# Fitting a helical minibinder to a Dysgonomonas DUF3168 protein

How can a small protein cover a greasy surface while satisfying the charges around it? The site on this DUF3168 domain-containing protein from Dysgonomonas posed that problem. Leucine, isoleucine and methionine side chains lay among aspartates and glutamates on a helical face, flanked by loops and strands.

Target sequence: MKRSKIYKPLRDQAIVGMPYLQFRDLQKGQMSKPRENYPIPLPALFIEIGDVRFSNLLEHQQKGDVIISMYLYMDMVTDSFDTAELENETIELLDYMDDVFQTFEGFAVPGLTPLVRQTEYRPQYGARFIMFRVDFTTTLDSGKVNNNTIIDKPEPEITNNSKGYKF

Starting binder, 64 residues: SAEREARLNRETDEMIAAMRNGEDVSYESFMALLHDIALAGPSMRPAGERLISEYVAYKKRKAQ

Predicted complex (target, then binder):
């Protein structure tokens, strides 16, 4: 299964569940590379499609596990003397963090099982942003292992060097 | 997860009490607790909203 066939449904689901996002793309470390020198408008969501790990099942079937990681980048919440702004920004932070789970939990990409949250990470602070990461696990059913043998080892990693896309 | 929620509710109550008593509560400690509450899930949202409201009131009192 091509990574672009996984990415597009996830991006479209982000549009539905997080319509306020100003930017959406495949994760390529864009926020850690200021020399690439285009301002990415926040809030932004980057989607990482991890390596597929295959395991053997009974009856010559394989199970391919993949981790899909959601990287939400948000503006810094400022400790402002404008208490209305502070209140709004902190409420917004809670809403945006909740929205990652609400948008993707149980979402089914064609050919994959519904996404299940595996790990949420404590937010990390950059110079001008807060980054929140959530990992989801899912499985692709690649059908049966070939009819000749049960394969004990996972297949090689599948990497897609697709160009980054803006929403 | 019941233990995590009980701990976070206790920490929230303690920080609110500190703010109401005029003790120093840093922005960093407030945000750290708020992040932990957010990570605990939707059942903890009321605690998060209460903590925000109390921190706002605390900032207003200190601005006088």
């Amino acid at each position: 299964m091509k990574r672009s066939k996984i990415y597009k449904p996830l991006r479209d689901q982000a549009i539905v569940g997080m319509p306020y996002l100003q930017f959406r793309d495949l994760q390529k470390g864009q926020m850690s590379k200021p020399r690439e020198n285009y301002p990415i408008p926040l809030p932004a969501l980057f989607i990482e499609i991890g390596d597929v790990r295959f395991s053997n099942l009974l009856e010559h079937q394989q199970k391919g596990d993949v981790i899909i990681s959601m990287y939400l980048y948000m503006d810094m919440v400022t400790d402002s003397f404008d208490t209305a702004e502070l209140e709004n920004e902190t409420i917004e932070l809670l809403d945006y963090m909740d929205d990652v789970f609400q948008t993707f939990e149980g979402f089914a990409v064609p050919g994959l099982t519904p996404l299940v949250r595996q790990t949420e990470y404590r937010p990390q602070y950059g110079a001008r942003f807060i980054m929140f990461r959530v990992d989801f696990t899912t499985t692709l059913d690649s059908g049966k292992v070939n009819n000749n043998t049960i394969i004990d080892k996972p297949e090689p990693e599948i990497t897609n060097n697709s160009k980054g896309y803006k929403f | 997860s019941a233990e995590r929620e009980a701990r976070l509710n206790r920490e929230t109550d303690e920080m609110i009490a500190a703010m109401r008593n005029g003790e120093d509560v840093s922005y960093e400690s407030f945000m750290a607790l708020l992040h932990d509450i957010a990570l605990a899930g939707p059942s903890m949202r009321p605690a998060g909203e209460r903590l925000i409201s109390e921190y706002v009131a605390y900032k207003k009192r200190k601005a006088q």

All the structures and outcomes here came from computation, and none from experiment.

At the start, the binder's helix 2 stretched from the target's Val77 loop to the region around its Phe132, while helix 3 lay along the target's helical face. Each round made one or two swaps in the best design so far and was judged against that design.

## Helix 3 and the target's helical face

In round 1, R45F was predicted to destabilize the complex severely. The binder's Arg45 had rested on the target's Leu94 and formed salt bridges with its Asp95 and Asp98. Phenylalanine could offer a nonpolar surface but no charge, which may explain why no reliable binding arrangement emerged. Arg45 stayed.

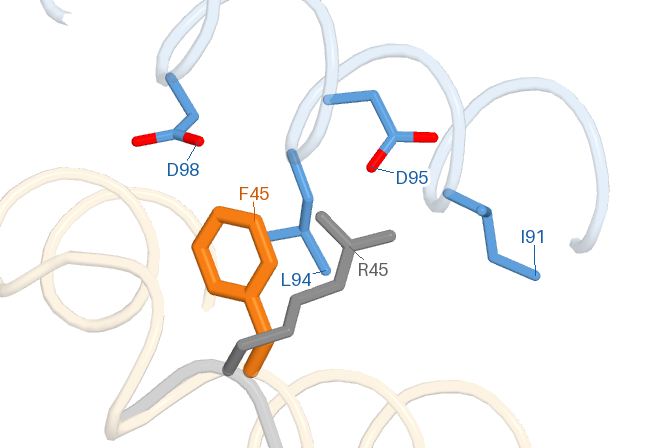
R45F near the target's Leu94, Asp95 and Asp98, with the old side chain gray, the new one orange and target residues blue. Only one of the repeated predictions is pictured each time, with dashes for its possible hydrogen bonds; the text follows the consensus of the predictions, so the two can differ.

With I52Y introduced in round 2, predicted affinity fell steeply. The binder's Ile52 had nestled among the target's Glu87, Thr90, Ile91 and Leu94, whereas the variant could not be placed with confidence. A long, rigid ring probably did not fit that space, and the swap was dropped.

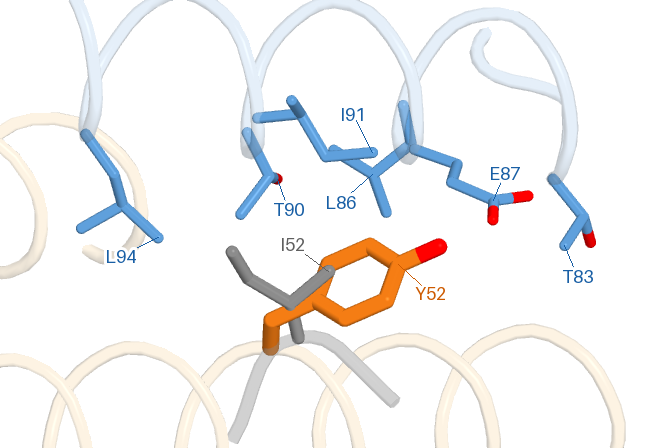
I52Y among the target's Glu87, Thr90, Ile91 and Leu94.

With G48L in place in round 3, the binder was predicted to perform far below the best design so far. Its Gly48 had only grazed the target's Leu94, and leucine left the binding mode uncertain. Glycine may have allowed the helices to approach closely, and it was retained.

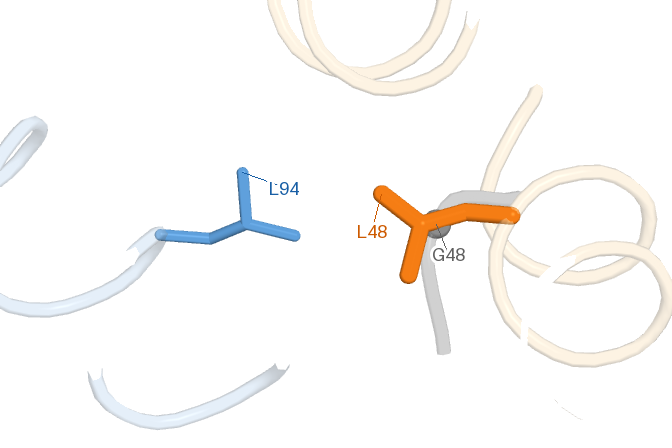
G48L beside the target's Leu94.

In round 4, A17R and P42R together seemed to favor complex formation in the model. The binder's position 17, in helix 1, made no lasting target contact before or after. Its Pro42 had merely brushed the target's Gln102, but Arg42 lay against Gln102 and Asp98, taking over the Asp98 salt bridge from the binder's Arg45. Giving the target's Asp95 and Asp98 separate arginine partners plausibly helped, although neither swap was tested alone. Both were carried forward.

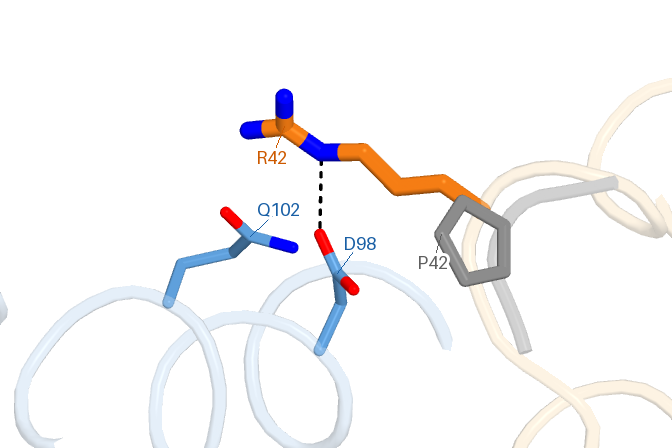
P42R with the target's Asp98 and Gln102.

In round 5, M31K with I52E was predicted to destabilize the complex greatly. The binder's Met31, in helix 2, had covered the target's Val77, and its Ile52 had sat by the target's Ile91 and Leu94. No dependable pose remained. Burying charge is costly, and the new glutamate may also have repelled the target's Glu87, but either swap could have been responsible. Both were discarded.

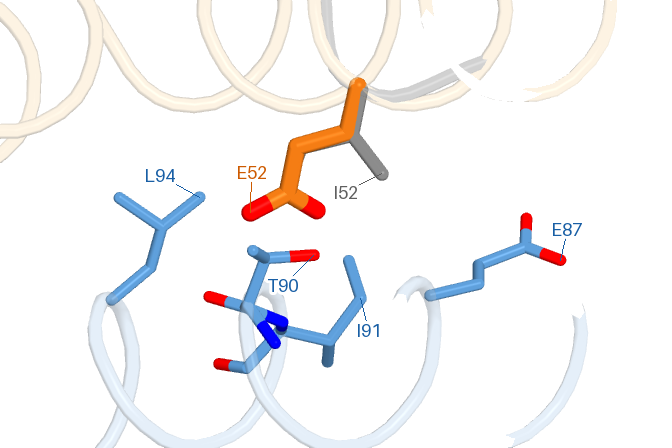
I52E, laid onto the earlier design's pose, near the target's Glu87, Thr90, Ile91 and Leu94.

## Helix 2 and its neighbors, from loop to strands

With F30W and K59H introduced in round 6, computed affinity dropped sharply. The binder's Phe30 had leaned on the target's Thr90, while Lys59 in helix 3 had paired with the target's Asp79. The variant found no convincing placement and was set aside. Tryptophan may have crowded the interface, or the shorter, mostly neutral histidine may have forfeited the salt bridge.

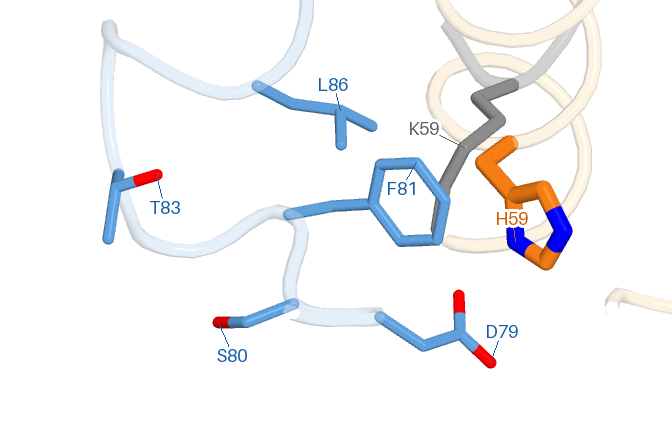
K59H near the target's Asp79, Phe81 and Thr83.

With Y27H and H35L in place in round 7, the binder outperformed the best design so far in the prediction, and both swaps were kept. Like the tyrosine before it, the binder's His27 lay along the target's Val77, Thr78 and Asp79 and hydrogen-bonded to the Val77 backbone. It added a bond to the Asp79 backbone, while the binder's Tyr55 lost its own bond to that residue.

The binder's Leu35 still touched the target's Pro123 and Tyr125, but gave up histidine's hydrogen bond to Tyr125 and its contacts with Leu93 and Ile130. The binder's Leu39 and Val56 also lost some packing. A better grip on the loop or a less polar position 35 could have outweighed these losses.

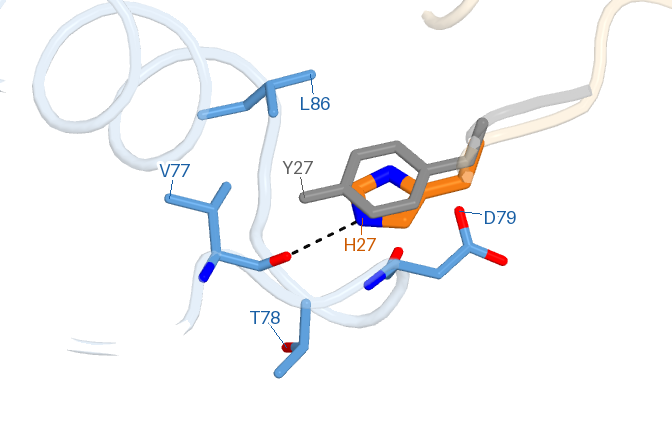
Y27H beside the target's Val77, Thr78 and Asp79.

In round 8, D36S with R45A seemed to disfavor complex formation strongly in the model. The binder's Asp36 had paired with the target's Arg122, and its Arg45 with the target's Asp95. Neither small, neutral replacement could form a salt bridge, a likely reason that no trustworthy pose appeared, though their shares were unknown. Neither was kept.

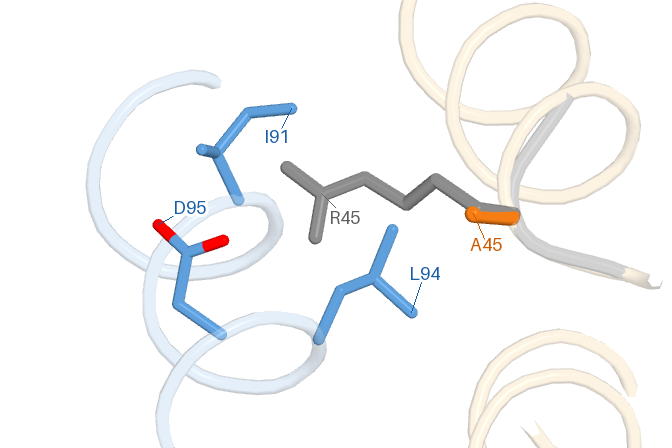
R45A, laid onto the earlier design's pose, near the target's Ile91, Leu94 and Asp95.

In round 9, L39A was predicted to stabilize the complex, and it was carried forward. The binder's Leu39 had pressed against the target's Glu120, Arg122 and Phe132, whereas Ala39 met Pro123 and Phe132. Nearby, the binder's Leu35 now reached the target's Met97 and Ile130, and its Ala38 reached the target's Leu94. Trimming one side chain apparently let its neighbors settle more snugly.

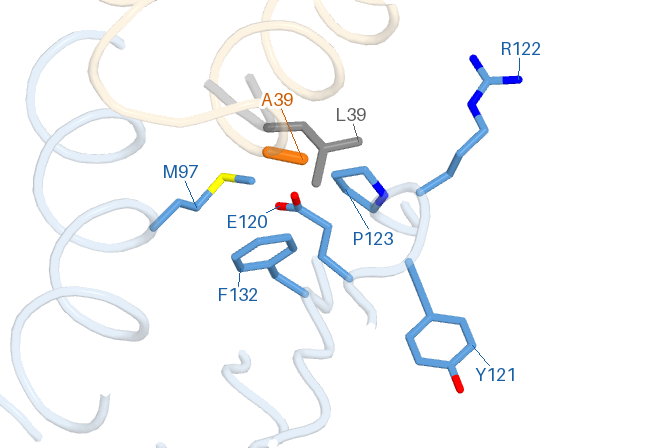
L39A near the target's Glu120, Arg122, Pro123 and Phe132.

## The seam along the target's Thr90

With G48V introduced in round 10, predicted affinity fell a long way. The binder's Val48 touched the target's Thr90, and new contacts appeared along helix 3, including a salt bridge from Arg42 to the target's Asp95. However, the binder's His27 lost its backbone hydrogen bonds and its contact with the target's Thr78. Added bulk seemed to pry the binder off the loop, so glycine stayed.

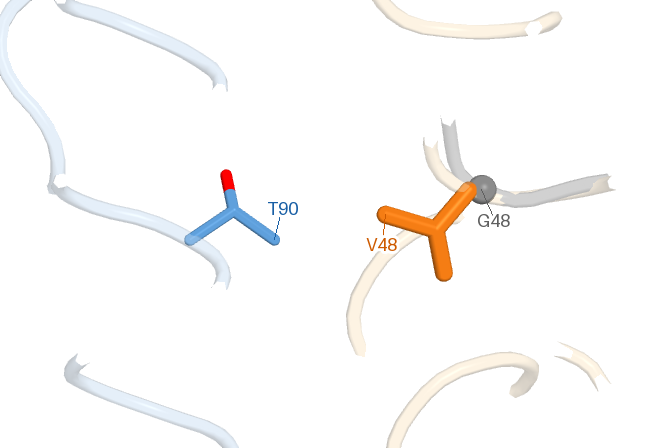
G48V beside the target's Thr90, with the old binder laid onto the new pose.

With G48Y and Y55V in place in round 11, the binder was predicted to trail the best design so far badly. Its Tyr48 hydrogen-bonded to the target's Thr90 backbone and lay against Leu93 and Leu94, while its Val55 lost tyrosine's contact with the target's Leu86. The binder shifted, and His27 again lost its backbone bonds. This echoed the earlier enlargements of position 48, although Y55V may have contributed. The pair was dropped.

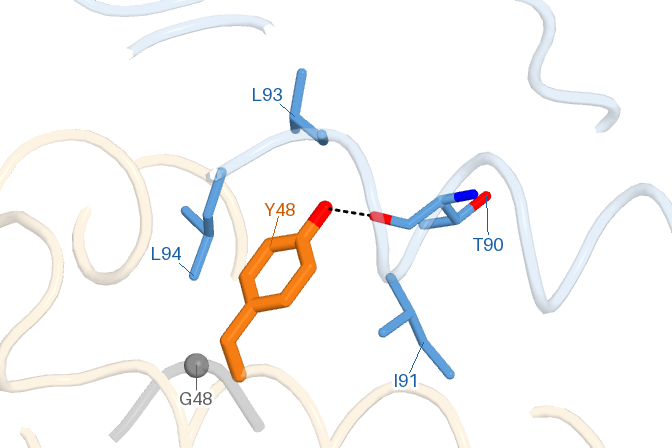
G48Y among the target's Thr90, Ile91, Leu93 and Leu94.

## The strand side of the site

In round 12, E28V with A40Y seemed to leave computed complex formation about the same. The binder's Val28 rested on the target's Tyr125, which Glu28 had only skimmed. Its Tyr40 stayed marginal, brushing the target's Arg117 and Glu120. These peripheral positions probably buried too little surface to matter, and the swaps were not adopted.

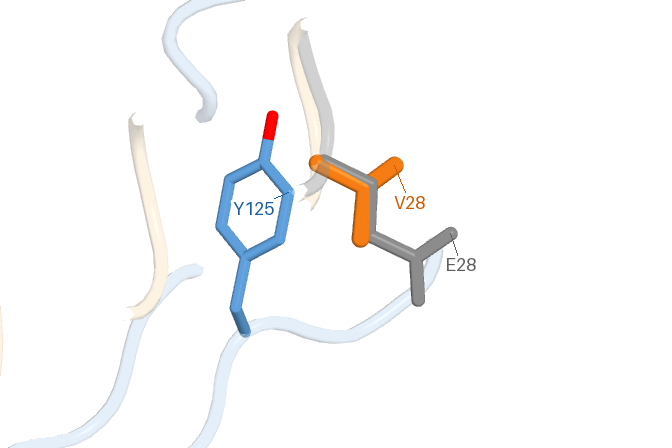
E28V beside the target's Tyr125.

In round 13, D36E with Y55H left the predicted stability of the complex essentially unchanged. The binder's Glu36 preserved the salt bridge to the target's Arg122, suggesting that either acid could serve. In helix 3, His55 had only slight contact with the target's Leu86, while Lys59 gained contact with the target's Phe81. The best design so far stood.

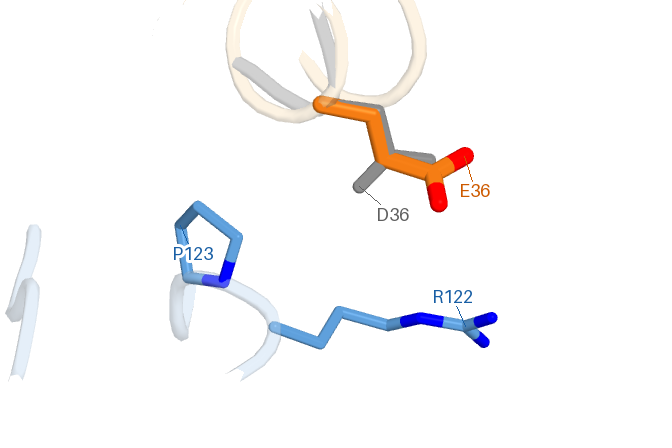
D36E near the target's Arg122 and Pro123.

With L35W and R45I introduced in round 14, modelled affinity plunged. The binder's Leu35 had fitted among the target's Met97, Pro123, Tyr125 and Ile130, where tryptophan may have been too large. Isoleucine also removed the charge that the binder's Arg45 had offered the target's Asp95. The variant had no credible pose, the cause could not be pinned on either swap, and both were discarded.

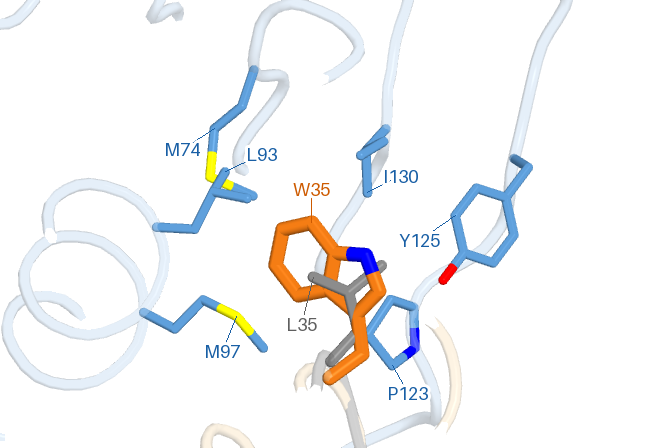
L35W among the target's Met97, Pro123, Tyr125 and Ile130.

With R4H and A32G in place in round 15, the binder roughly matched the best design so far in the prediction. Arg4, in its helix 1, had formed a salt bridge with the target's Glu120 that His4 did not maintain. The binder's Gly32 just grazed the target's Tyr125, where alanine had made no steady contact. The bridge thus appeared dispensable, perhaps because water competes well for outlying charges. Neither swap was kept.

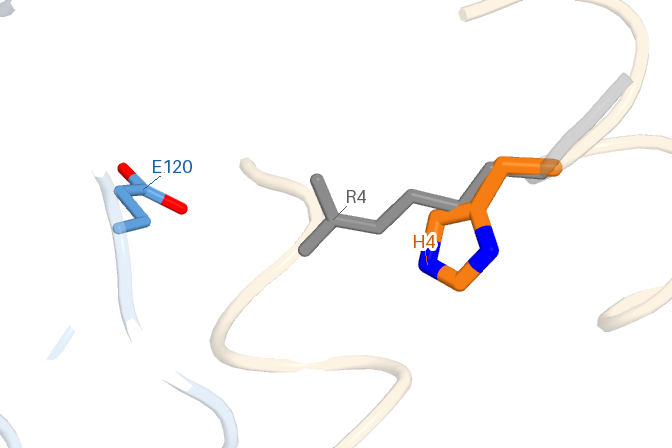
R4H near the target's Glu120.

## Around the target's Leu94 and Leu86

In round 16, E49M with K60R seemed to have little effect on complex formation in the model. The binder's Met49 lay against the target's Ile91 and Leu94, which glutamate had hardly reached, and its Arg60 added a hydrogen bond to an existing contact with the target's Thr83. Meanwhile, the binder's Arg45 came off Leu94, so the gains may have been offset. The pair was not adopted.

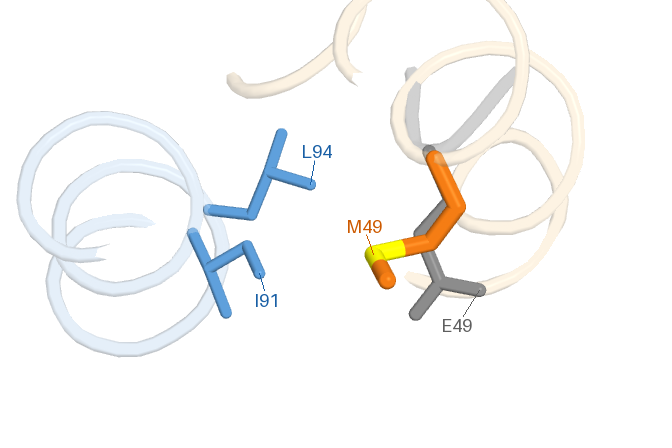
E49M beside the target's Ile91 and Leu94.

In round 17, L34Q was predicted to destabilize the complex substantially. The binder's Leu34 had covered the target's Thr90 and Leu94, but glutamine held no steady contact. The pose moved, and the binder's His27 lost its hold on the target's Thr78 and the Asp79 backbone. A polar amide seemed a poor substitute for this hydrophobic anchor, so leucine stayed.

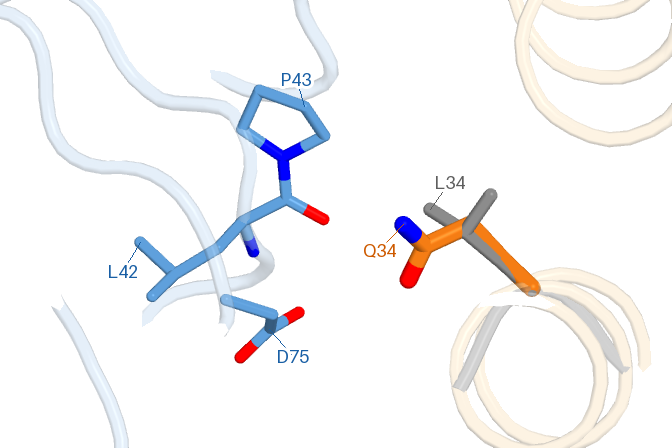
L34Q, with the old binder laid onto the new pose, near the target's Leu42, Pro43 and Asp75.

With E49I and Y55K introduced in round 18, predicted affinity declined drastically. The binder's Glu49 had lain at the fringe of the target's Ile91 and Leu94, and its Tyr55 against the target's Leu86. The variant could not be positioned reliably and was dropped. Since methionine and histidine had been tolerated at these positions in other pairs, isoleucine's branching or lysine's charge was suspect, but the contacts did not settle the cause.

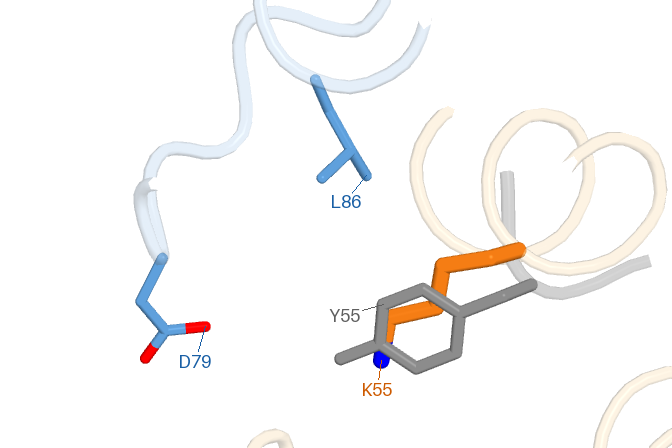
Y55K near the target's Asp79 and Leu86.

## The interface as a whole

The best design overall came from round 9 and carried A17R, Y27H, H35L, L39A and P42R. It was predicted to bind far better than the starting design, with a confidently modelled interface.

Final binder: SAEREARLNRETDEMIRAMRNGEDVSHESFMALLLDIAAAGRSMRPAGERLISEYVAYKKRKAQ

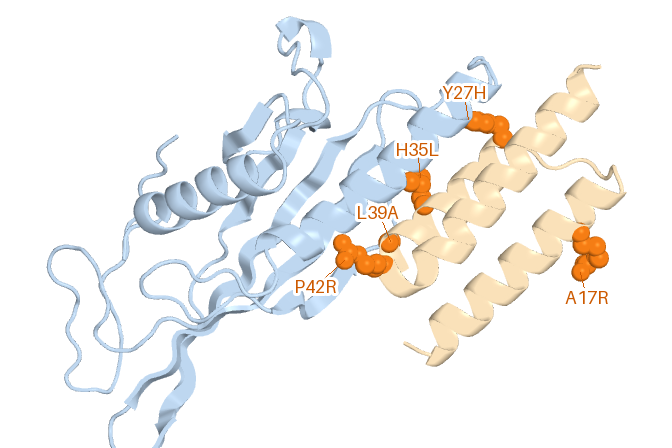
The whole final complex, with the target pale blue, the binder pale orange and side chains that differ from the start as orange spheres.

The predictions favored a closely fitted nonpolar center. The binder's Leu34 and Ile52 covered the target's Thr90 and Leu94, with Phe30, Met31 and Leu35 extending the patch and the ring at position 55 beside the target's Leu86. Small residues mattered too: alanine beat leucine at binder position 39, and every variant that enlarged Gly48 fared much worse.

Around that center, the favored design matched the target's polar groups. Its His27 bonded to the backbone of the Val77 loop, Arg42 and Arg45 met the target's Asp98 and Asp95, Lys59 met its Asp79, and an acid at binder position 36 met its Arg122. Several of these choices were tested only in pairs, so their individual worth remained uncertain.

For this target, the predictions argued against bulk at binder positions 48 and 52, polarity at 34, and loss of the positive charge at 45. Extra contacts at the rim brought little, and those gained as His27 lost its grip on the loop came with much weaker predicted binding.